A nanobody on a helix-and-loop face of polynucleotide kinase

Start with an arginine. It sits on a helix of the target, a polynucleotide kinase from Alphaproteobacteria, and it brings a long, positively charged side chain to a surface that is otherwise rich in greasy residues. Any binder landing here has to live with it. Ours is a nanobody, a single antibody domain that reaches its target mainly through three loops, CDR1, CDR2 and CDR3. Here are the two chains; the target sequence may be one domain of the full protein.

Target sequence: MSRDKDKSKSGWIGVDLDGTLAYYDKWRGIEHVGDPIKLMCDRVRGWLTEGKEVKIFTARVTKPKNTIRDGGAQIRAVKAPIEAFCVKEFGVVLEITNVKDFQLIELWDDRAVQVARNTGKKEIWNAWDEGYEKALKDY

Starting binder: QVQLQESGGGLVQPGGSLRLSCAASGSTSPYIGIGWYRQPPGKQREWVATILANGKTQYADSVKGRFAISRDNAKNTVYLQMNDLKPEDTAVYYCNARFPFGESWGQGTQVTVSS

Predicted starting complex, target first:
Amino acid sequence: MSRDKDKSKSGWIGVDLDGTLAYYDKWRGIEHVGDPIKLMCDRVRGWLTEGKEVKIFTARVTKPKNTIRDGGAQIRAVKAPIEAFCVKEFGVVLEITNVKDFQLIELWDDRAVQVARNTGKKEIWNAWDEGYEKALKDY
Amino acid sequence: QVQLQESGGGLVQPGGSLRLSCAASGSTSPYIGIGWYRQPPGKQREWVATILANGKTQYADSVKGRFAISRDNAKNTVYLQMNDLKPEDTAVYYCNARFPFGESWGQGTQVTVSS
């Protein structure tokens, strides 16, 4: 009995937490998640109503930077406040990962630079951002 | 406008089971998820379980393995099967539907786990 491959363009949208979904000005410990950023949270809400899979793509789960807890307890302590934020803002828990896999559709991150496919060229999203970057460079 | 009506609460002994129902009526707008919250005596309301629009289910750690959420689309009803109930599960249970720009709550149903 062959299983039909899922032929949908289903995959997941990765969204960074600190500085993208939640206000971030400095590290305040693993238990702190900043205030929600409305525009980005509303975007996630829209995707969730469309049935899209959204994951929190965050460095917080890459390495235990600010905890002395070990093993599973350490990972749970890092994830719990993020899950609470998601339940509060979206009514659902989102998977939390730092692993890019083949099903990643797109990544939303305040520290990302978009590259135009197959060119190596930086893709500038709007004229305002382009003008600002040129001004900084000319100084 | 969605209206939610819970049922199935009651008094049960520890180790027992109950099945809660949340019937939805009115307009069926696209939603993020439909789920259950509970408010234990003297405590803040806490999340229990959610079924997402895509059918995926999620549970709070305290109920994983004991509670199961499901949906019957023909009846516009979401169920919470609660097994191996403990005194700590005593609470008013609320159904919640979450939309992009709002939410609806049921009136709540009391679950009491006591010998």

Numbering runs straight along each chain, not by an antibody scheme. All the structures and outcomes I describe are computed, not measured, and only experiments could confirm them.

That arginine is the target's R45. Near it on helices are D42, L48 and T49, then V87 through F90, and a loop carries G91, V92 and V93. In the starting model, the binder's I32, in CDR1, lies against R45, L48 and V92. From CDR2, T50 hydrogen-bonds to the backbone of G91, L52 touches V92, and Q58 touches V92 and V93 while hydrogen-bonding to the backbone of V93. From CDR3, R98 hydrogen-bonds to the backbone of V87, K88 and E89, P100 meets T49, and F101 meets D42. Two framework residues, Y37 and W47, add contacts with V87, and W47 also reaches V93.

Each mutant changes the best design so far, which I call the template. A mutation is kept only if the prediction improves.

1. P100L, in CDR3. The P100L form of the binder is predicted to grip the target more tightly, so L100 enters the template. The proline rests on the target's T49; the leucine rests on R45 instead. Elsewhere, the binder's Q58 loses its contact with V92 and F101 lets go of D42. So the contact list gets no richer, and it doesn't explain the gain. One possibility is that proline's rigid ring holds the loop in a less favorable shape.

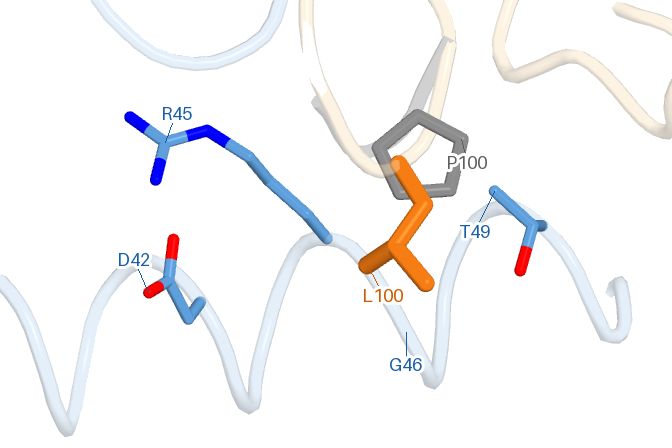
Close-up of P100L, with the old side chain gray, the new one orange and the target's D42, R45, G46 and T49 blue. In every panel, a dashed line is a polar contact in that particular model; the text follows the consensus of the predictions, so the two can differ.

2. R98Q, also in CDR3. Quick pass on this one: it seems to hurt binding, as modelled, and the template keeps R98. The arginine hydrogen-bonds to the backbone of the target's V87, K88 and E89, and also lies against F90 and G91. Glutamine keeps the contacts with F90 and G91 but loses all three hydrogen bonds. Q58 regains V92, which doesn't make up for it. Glutamine is still polar, but it is shorter and uncharged, and that probably costs it the backbone contacts.

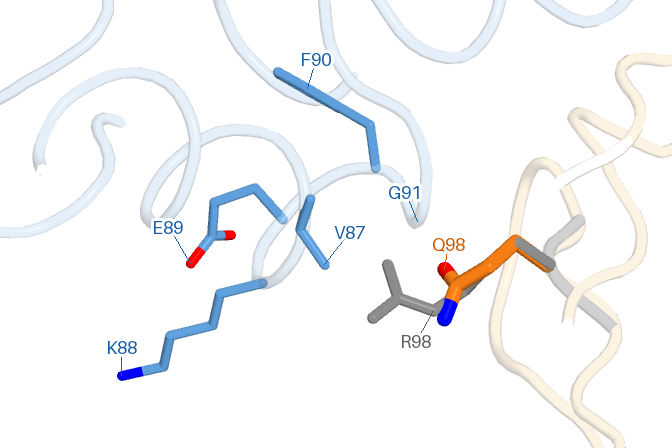
Close-up of R98Q with the target's V87, K88, E89, F90 and G91.

3. L52V, in CDR2. Engagement of the target by the L52V variant is predicted to intensify, and V52 joins L100 in the template. Both side chains touch the target's V92, so the partner doesn't change. What does change is that the binder's Q58 now reaches V92 as well. Valine is greasy like leucine but smaller, and my inference is that the smaller side chain fits better against V92.

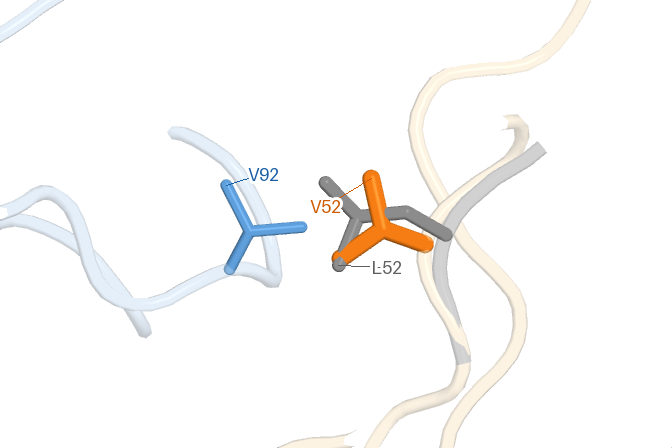
Close-up of L52V with the target's V92.

4. T50Y, in CDR2. Variant T50Y, predicted affinity: loss. The template stays. The threonine's side chain hydrogen-bonds to the backbone of the target's G91; the tyrosine gives that up and lies against V92. There are gains elsewhere: W47 hydrogen-bonds to the G91 backbone, N54 touches G51, and K56 forms a salt bridge with E53. But I32 loses T49, Y37 loses V87 and Q58 loses V92. A large aromatic ring in place of a small side chain probably disturbs its neighbors.

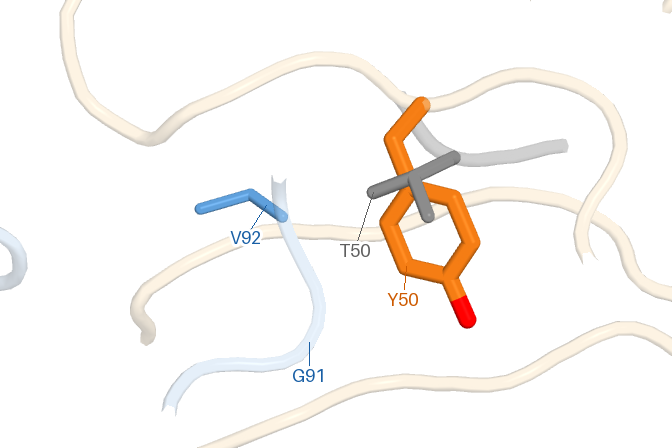
Close-up of T50Y with the target's G91 and V92.

5. T50I, the same position. The T50I form is predicted to grip the target far less tightly, so T50 remains. Isoleucine trades the hydrogen bond to G91's backbone for contact with V92, and the binder's K56 again pairs with the target's E53. This side chain is much smaller than tyrosine, so bulk is a weaker explanation. Isoleucine's side chain cannot hydrogen-bond at all, and losing that polar contact is the likelier problem.

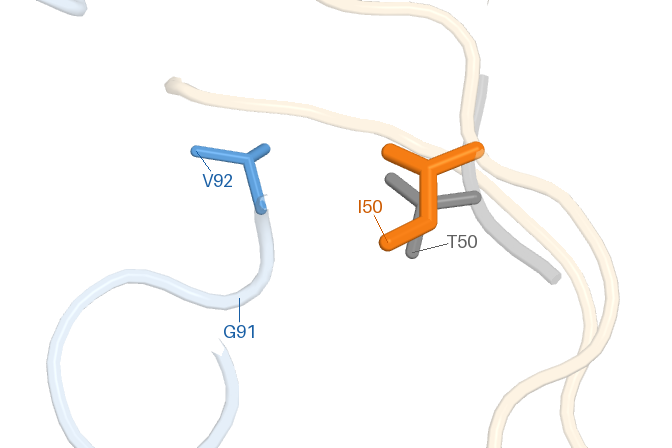
Close-up of T50I with the target's G91 and V92.

6. T50Q, a polar choice at the same place. Quick pass on T50Q: it seems to hurt binding badly, by the model's estimate, and the template is unchanged. Glutamine could hydrogen-bond in principle, yet here it lies against V92 and the link to G91's backbone is gone. N54 picks up G51 and K56 picks up E53, while I32 loses T49 and R98 loses its hydrogen bond to V87. Polarity alone doesn't seem to be enough; glutamine's extra length may be what spoils the contact.

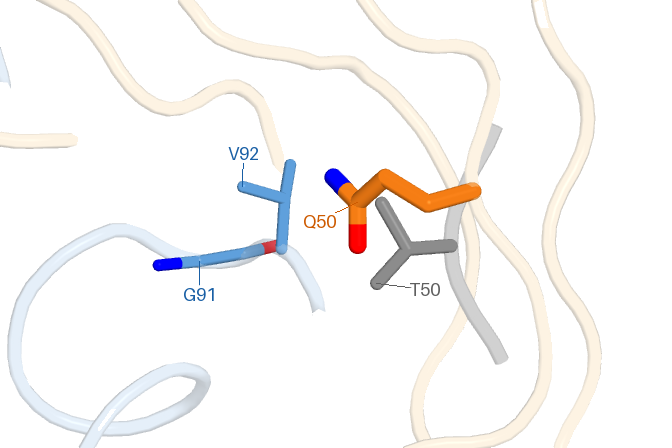
Close-up of T50Q with the target's G91 and V92.

7. G102S, in CDR3. Engagement of the target by the G102S variant is predicted to persist about unchanged. A tie doesn't displace the template, so G102 stays. Neither the glycine nor the serine makes a steady contact with the target. The one difference is nearby, where the binder's F101 now touches D42. A small side chain replacing none, away from the target, has little reason to matter.

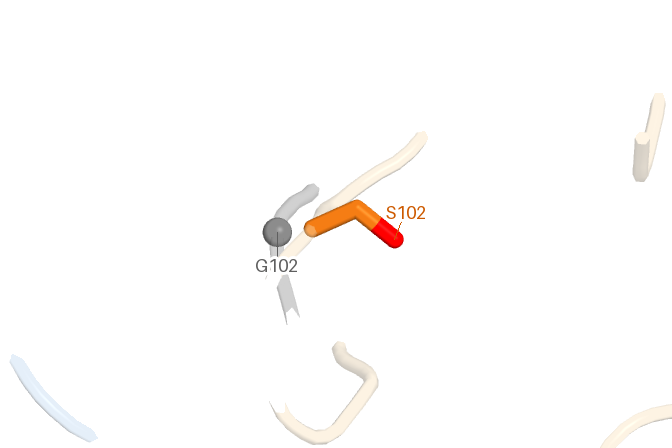
Close-up of G102S, where no target residue is close enough to be drawn.

8. L100N, back at the position changed in the first mutant. Variant L100N, predicted affinity: parity, near enough. L100 stays in the template. Leucine and asparagine both rest on the target's R45, and no other contact shifts. A greasy side chain gives way to a polar one with little effect, which suggests that this spot isn't relying on greasiness.

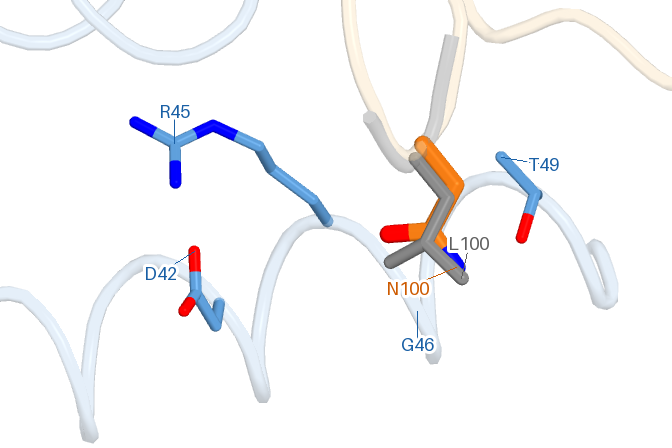
Close-up of L100N with the target's D42, R45, G46 and T49.

9. T50W, in CDR2. The T50W form is predicted to grip the target far less tightly, and threonine holds its place. This time the model doesn't settle on a placement we can trust, so there are no new contacts to read. What we know is the contact at stake, the threonine's hydrogen bond to the backbone of G91. Tryptophan is the bulkiest side chain there is, and a poor fit in a place held by a small one is a reasonable guess.

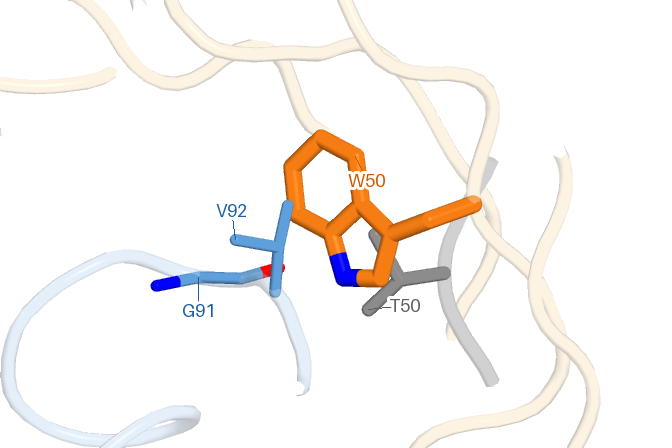
Close-up of T50W with the target's G91 and V92.

10. I32L, in CDR1. Quick pass on I32L: it seems to hurt binding, according to the prediction, so I32 stays. In the template, this isoleucine touches the target's R45, L48, T49 and V92. Leucine keeps the first three but swaps V92 for F90. The two side chains have the same atoms, branched differently, so size and greasiness can't be the issue. Shape probably is, with V92 the contact that goes missing.

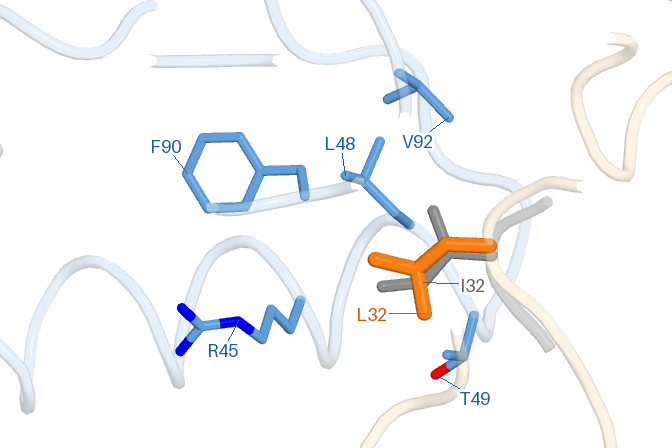
Close-up of I32L with the target's R45, L48, T49, F90 and V92.

11. Q58R, in CDR2. Engagement of the target by the Q58R variant is predicted to wane sharply, and Q58 is retained. Yet the arginine keeps everything the glutamine has: contact with V92 and V93, and the hydrogen bond to V93's backbone. Around it, T50 now touches V92 and K56 pairs with E53, but I32 loses V92, and the binder's D61 ends up near the target's E83. Those two are both negative, which should be unfavorable, though I doubt that it accounts for so large a drop.

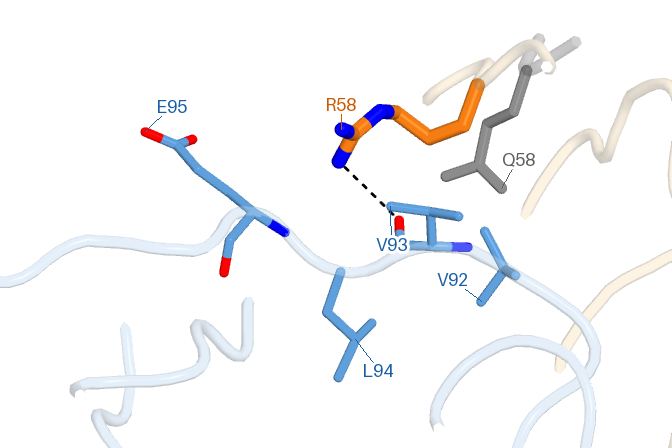
Close-up of Q58R with the target's V92, V93, L94 and E95.

12. V52R, at the CDR2 position we changed earlier. Variant V52R, predicted affinity: loss. Valine stays in the template. The arginine still touches the target's V92, and K56 gains its salt bridge with E53. Against that, I32 loses T49 and Q58 loses V92. A long, charged side chain is a poor match for a small greasy partner like V92, and that is probably the trouble.

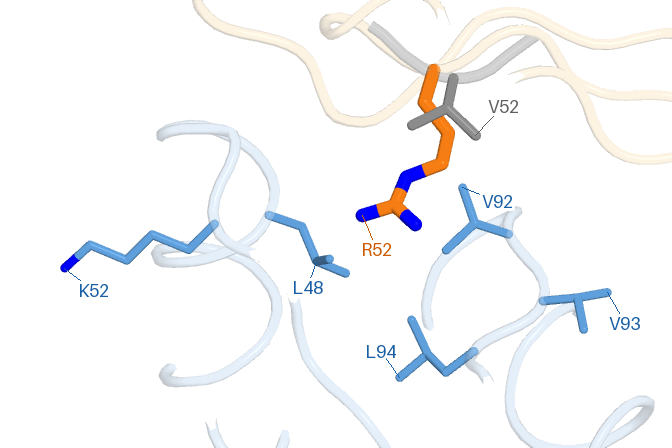
Close-up of V52R with the target's L48, K52, V92, V93 and L94.

13. I32F, in CDR1. The I32F form is predicted to grip the target less tightly, so the template still carries isoleucine. If you only count contacts, this is a surprise. Phenylalanine keeps R45, L48, T49 and V92 and adds F90, and the binder's P30 now touches T49. The only listed loss is Y37's contact with V87. Perhaps the larger aromatic ring fits less comfortably, but the contacts themselves don't show it.

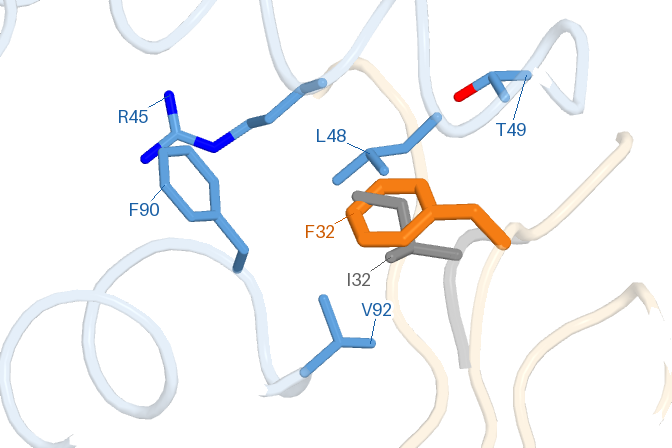
Close-up of I32F with the target's R45, L48, T49, F90 and V92.

14. R98L, in CDR3. Quick pass on R98L: it seems to hurt binding badly, in the model's view, and arginine stays. In the current template, R98 hydrogen-bonds to the backbone of the target's V87 and K88 and lies against F90 and G91. Leucine keeps only F90. Its side chain can't hydrogen-bond, so the likely cost is the polar hold on that stretch of backbone.

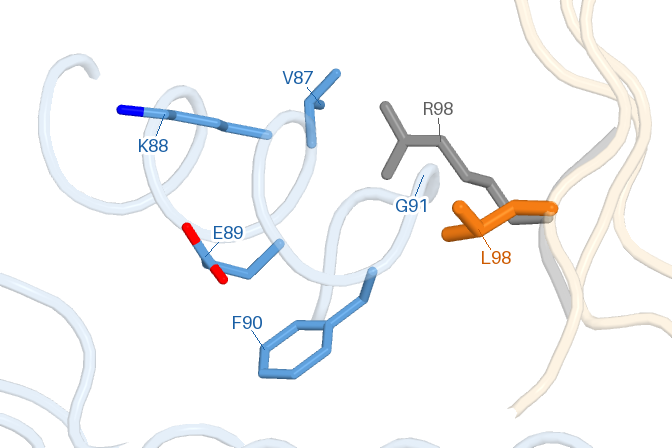
Close-up of R98L with the target's V87, K88, E89, F90 and G91.

15. I32Q, in CDR1. Engagement of the target by the I32Q variant is predicted to wane severely, and the template doesn't move. The model finds no dependable placement for this mutant, so we can't say what the glutamine touches. The isoleucine it replaces sits against R45, L48, T49 and V92. Putting a polar side chain beside L48 and V92 probably gives up favorable greasy contact.

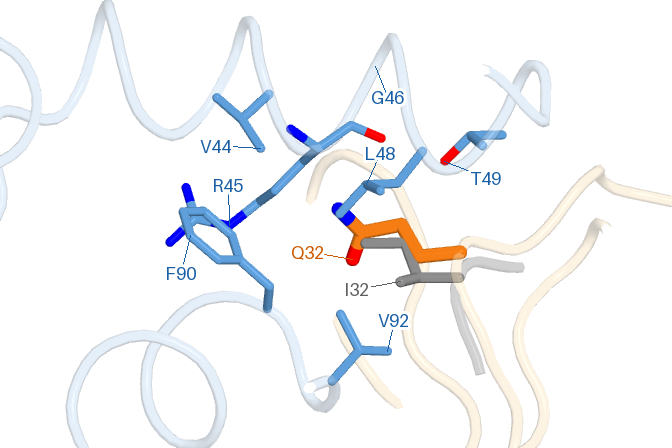
Close-up of I32Q with the target's V44, R45, G46, L48, T49, F90 and V92.

16. R98V, in CDR3. Variant R98V, predicted affinity: loss. R98 stays. Valine still touches the target's F90 and G91, but the hydrogen bonds to the backbone of V87 and K88 disappear. A short, greasy side chain can't replace them, and that is the simplest reading of the drop.

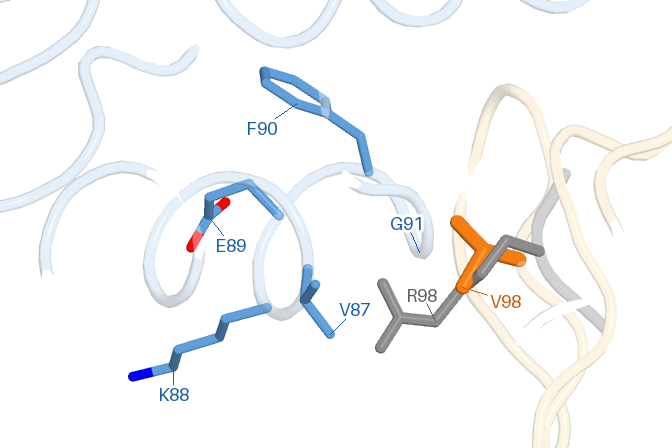
Close-up of R98V with the target's V87, K88, E89, F90 and G91.

17. V52W, in CDR2. The V52W form is predicted to grip the target far less tightly, and V52 is kept. Again the model gives no placement worth trusting, so the new contacts are unknown. The valine touches V92. Tryptophan is greasy too, so greasiness isn't what's missing; its much greater bulk is the likelier fault.

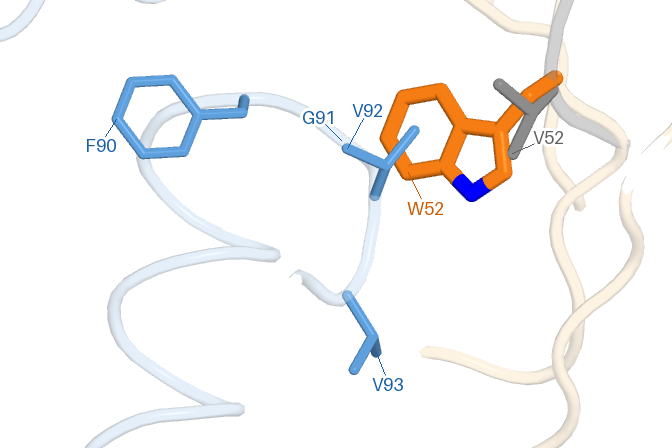
Close-up of V52W, laid onto the earlier design's pose, with the target's F90, G91, V92 and V93.

18. L100D, in CDR3. Quick pass on L100D: it seems roughly binding-neutral, as computed, so L100 stays. Aspartate touches R45, as leucine does, and adds T49. You might expect a negative charge beside an arginine to help, but the model shows no salt bridge between them, which fits the flat result.

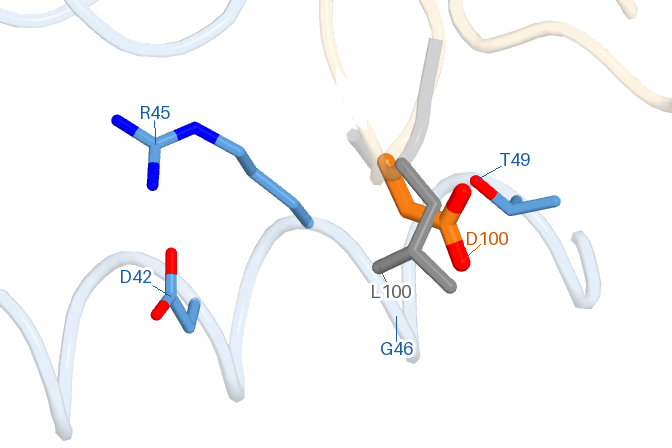
Close-up of L100D with the target's D42, R45, G46 and T49.

That is the last mutant. The best design is the template we have held since L52V: the starting nanobody with P100L and L52V. It is predicted to bind far better than the start, and the model is moderately confident in its interface.

Final binder: QVQLQESGGGLVQPGGSLRLSCAASGSTSPYIGIGWYRQPPGKQREWVATIVANGKTQYADSVKGRFAISRDNAKNTVYLQMNDLKPEDTAVYYCNARFLFGESWGQGTQVTVSS

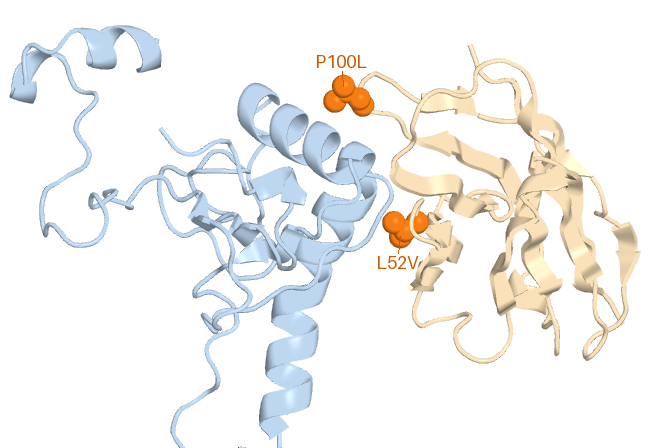
The whole final complex, with the target pale blue, the binder pale orange and the side chains that differ from the start as orange spheres.

So what does this target want from a binder? The predictions favor an arginine at 98, whose side chain holds the backbone of V87 and K88; glutamine, leucine and valine all lose those hydrogen bonds, and all do worse. They favor a threonine at 50, small and polar, bonded to the backbone of G91. Tyrosine, isoleucine, glutamine and tryptophan all fall short there, so neither greasiness, bulk nor polarity alone is enough.

Against L48, T49 and V92, they favor isoleucine at 32. Leucine and phenylalanine are close relatives and still lose ground, and glutamine does far worse. At 52, facing V92, they favor a small greasy side chain: valine over leucine, with arginine and tryptophan both worse. At 58, glutamine is favored over arginine, but that is a single comparison, and its contacts don't fully explain it.

Position 100, beside R45, is more forgiving. Leucine, asparagine and aspartate come out about level, and leucine beats proline, so avoiding proline may matter more than the choice of replacement. Position 102 appears indifferent to a change from glycine to serine.

One last caution concerns the salt bridge between the binder's K56 and the target's E53. It appears in several of the weaker mutants, always alongside other changes, so we can't say that it does harm. But it never rescues them. The predictions favor protecting the contacts with the backbone and the close fit around V92 before reaching for an extra charge pair at E53.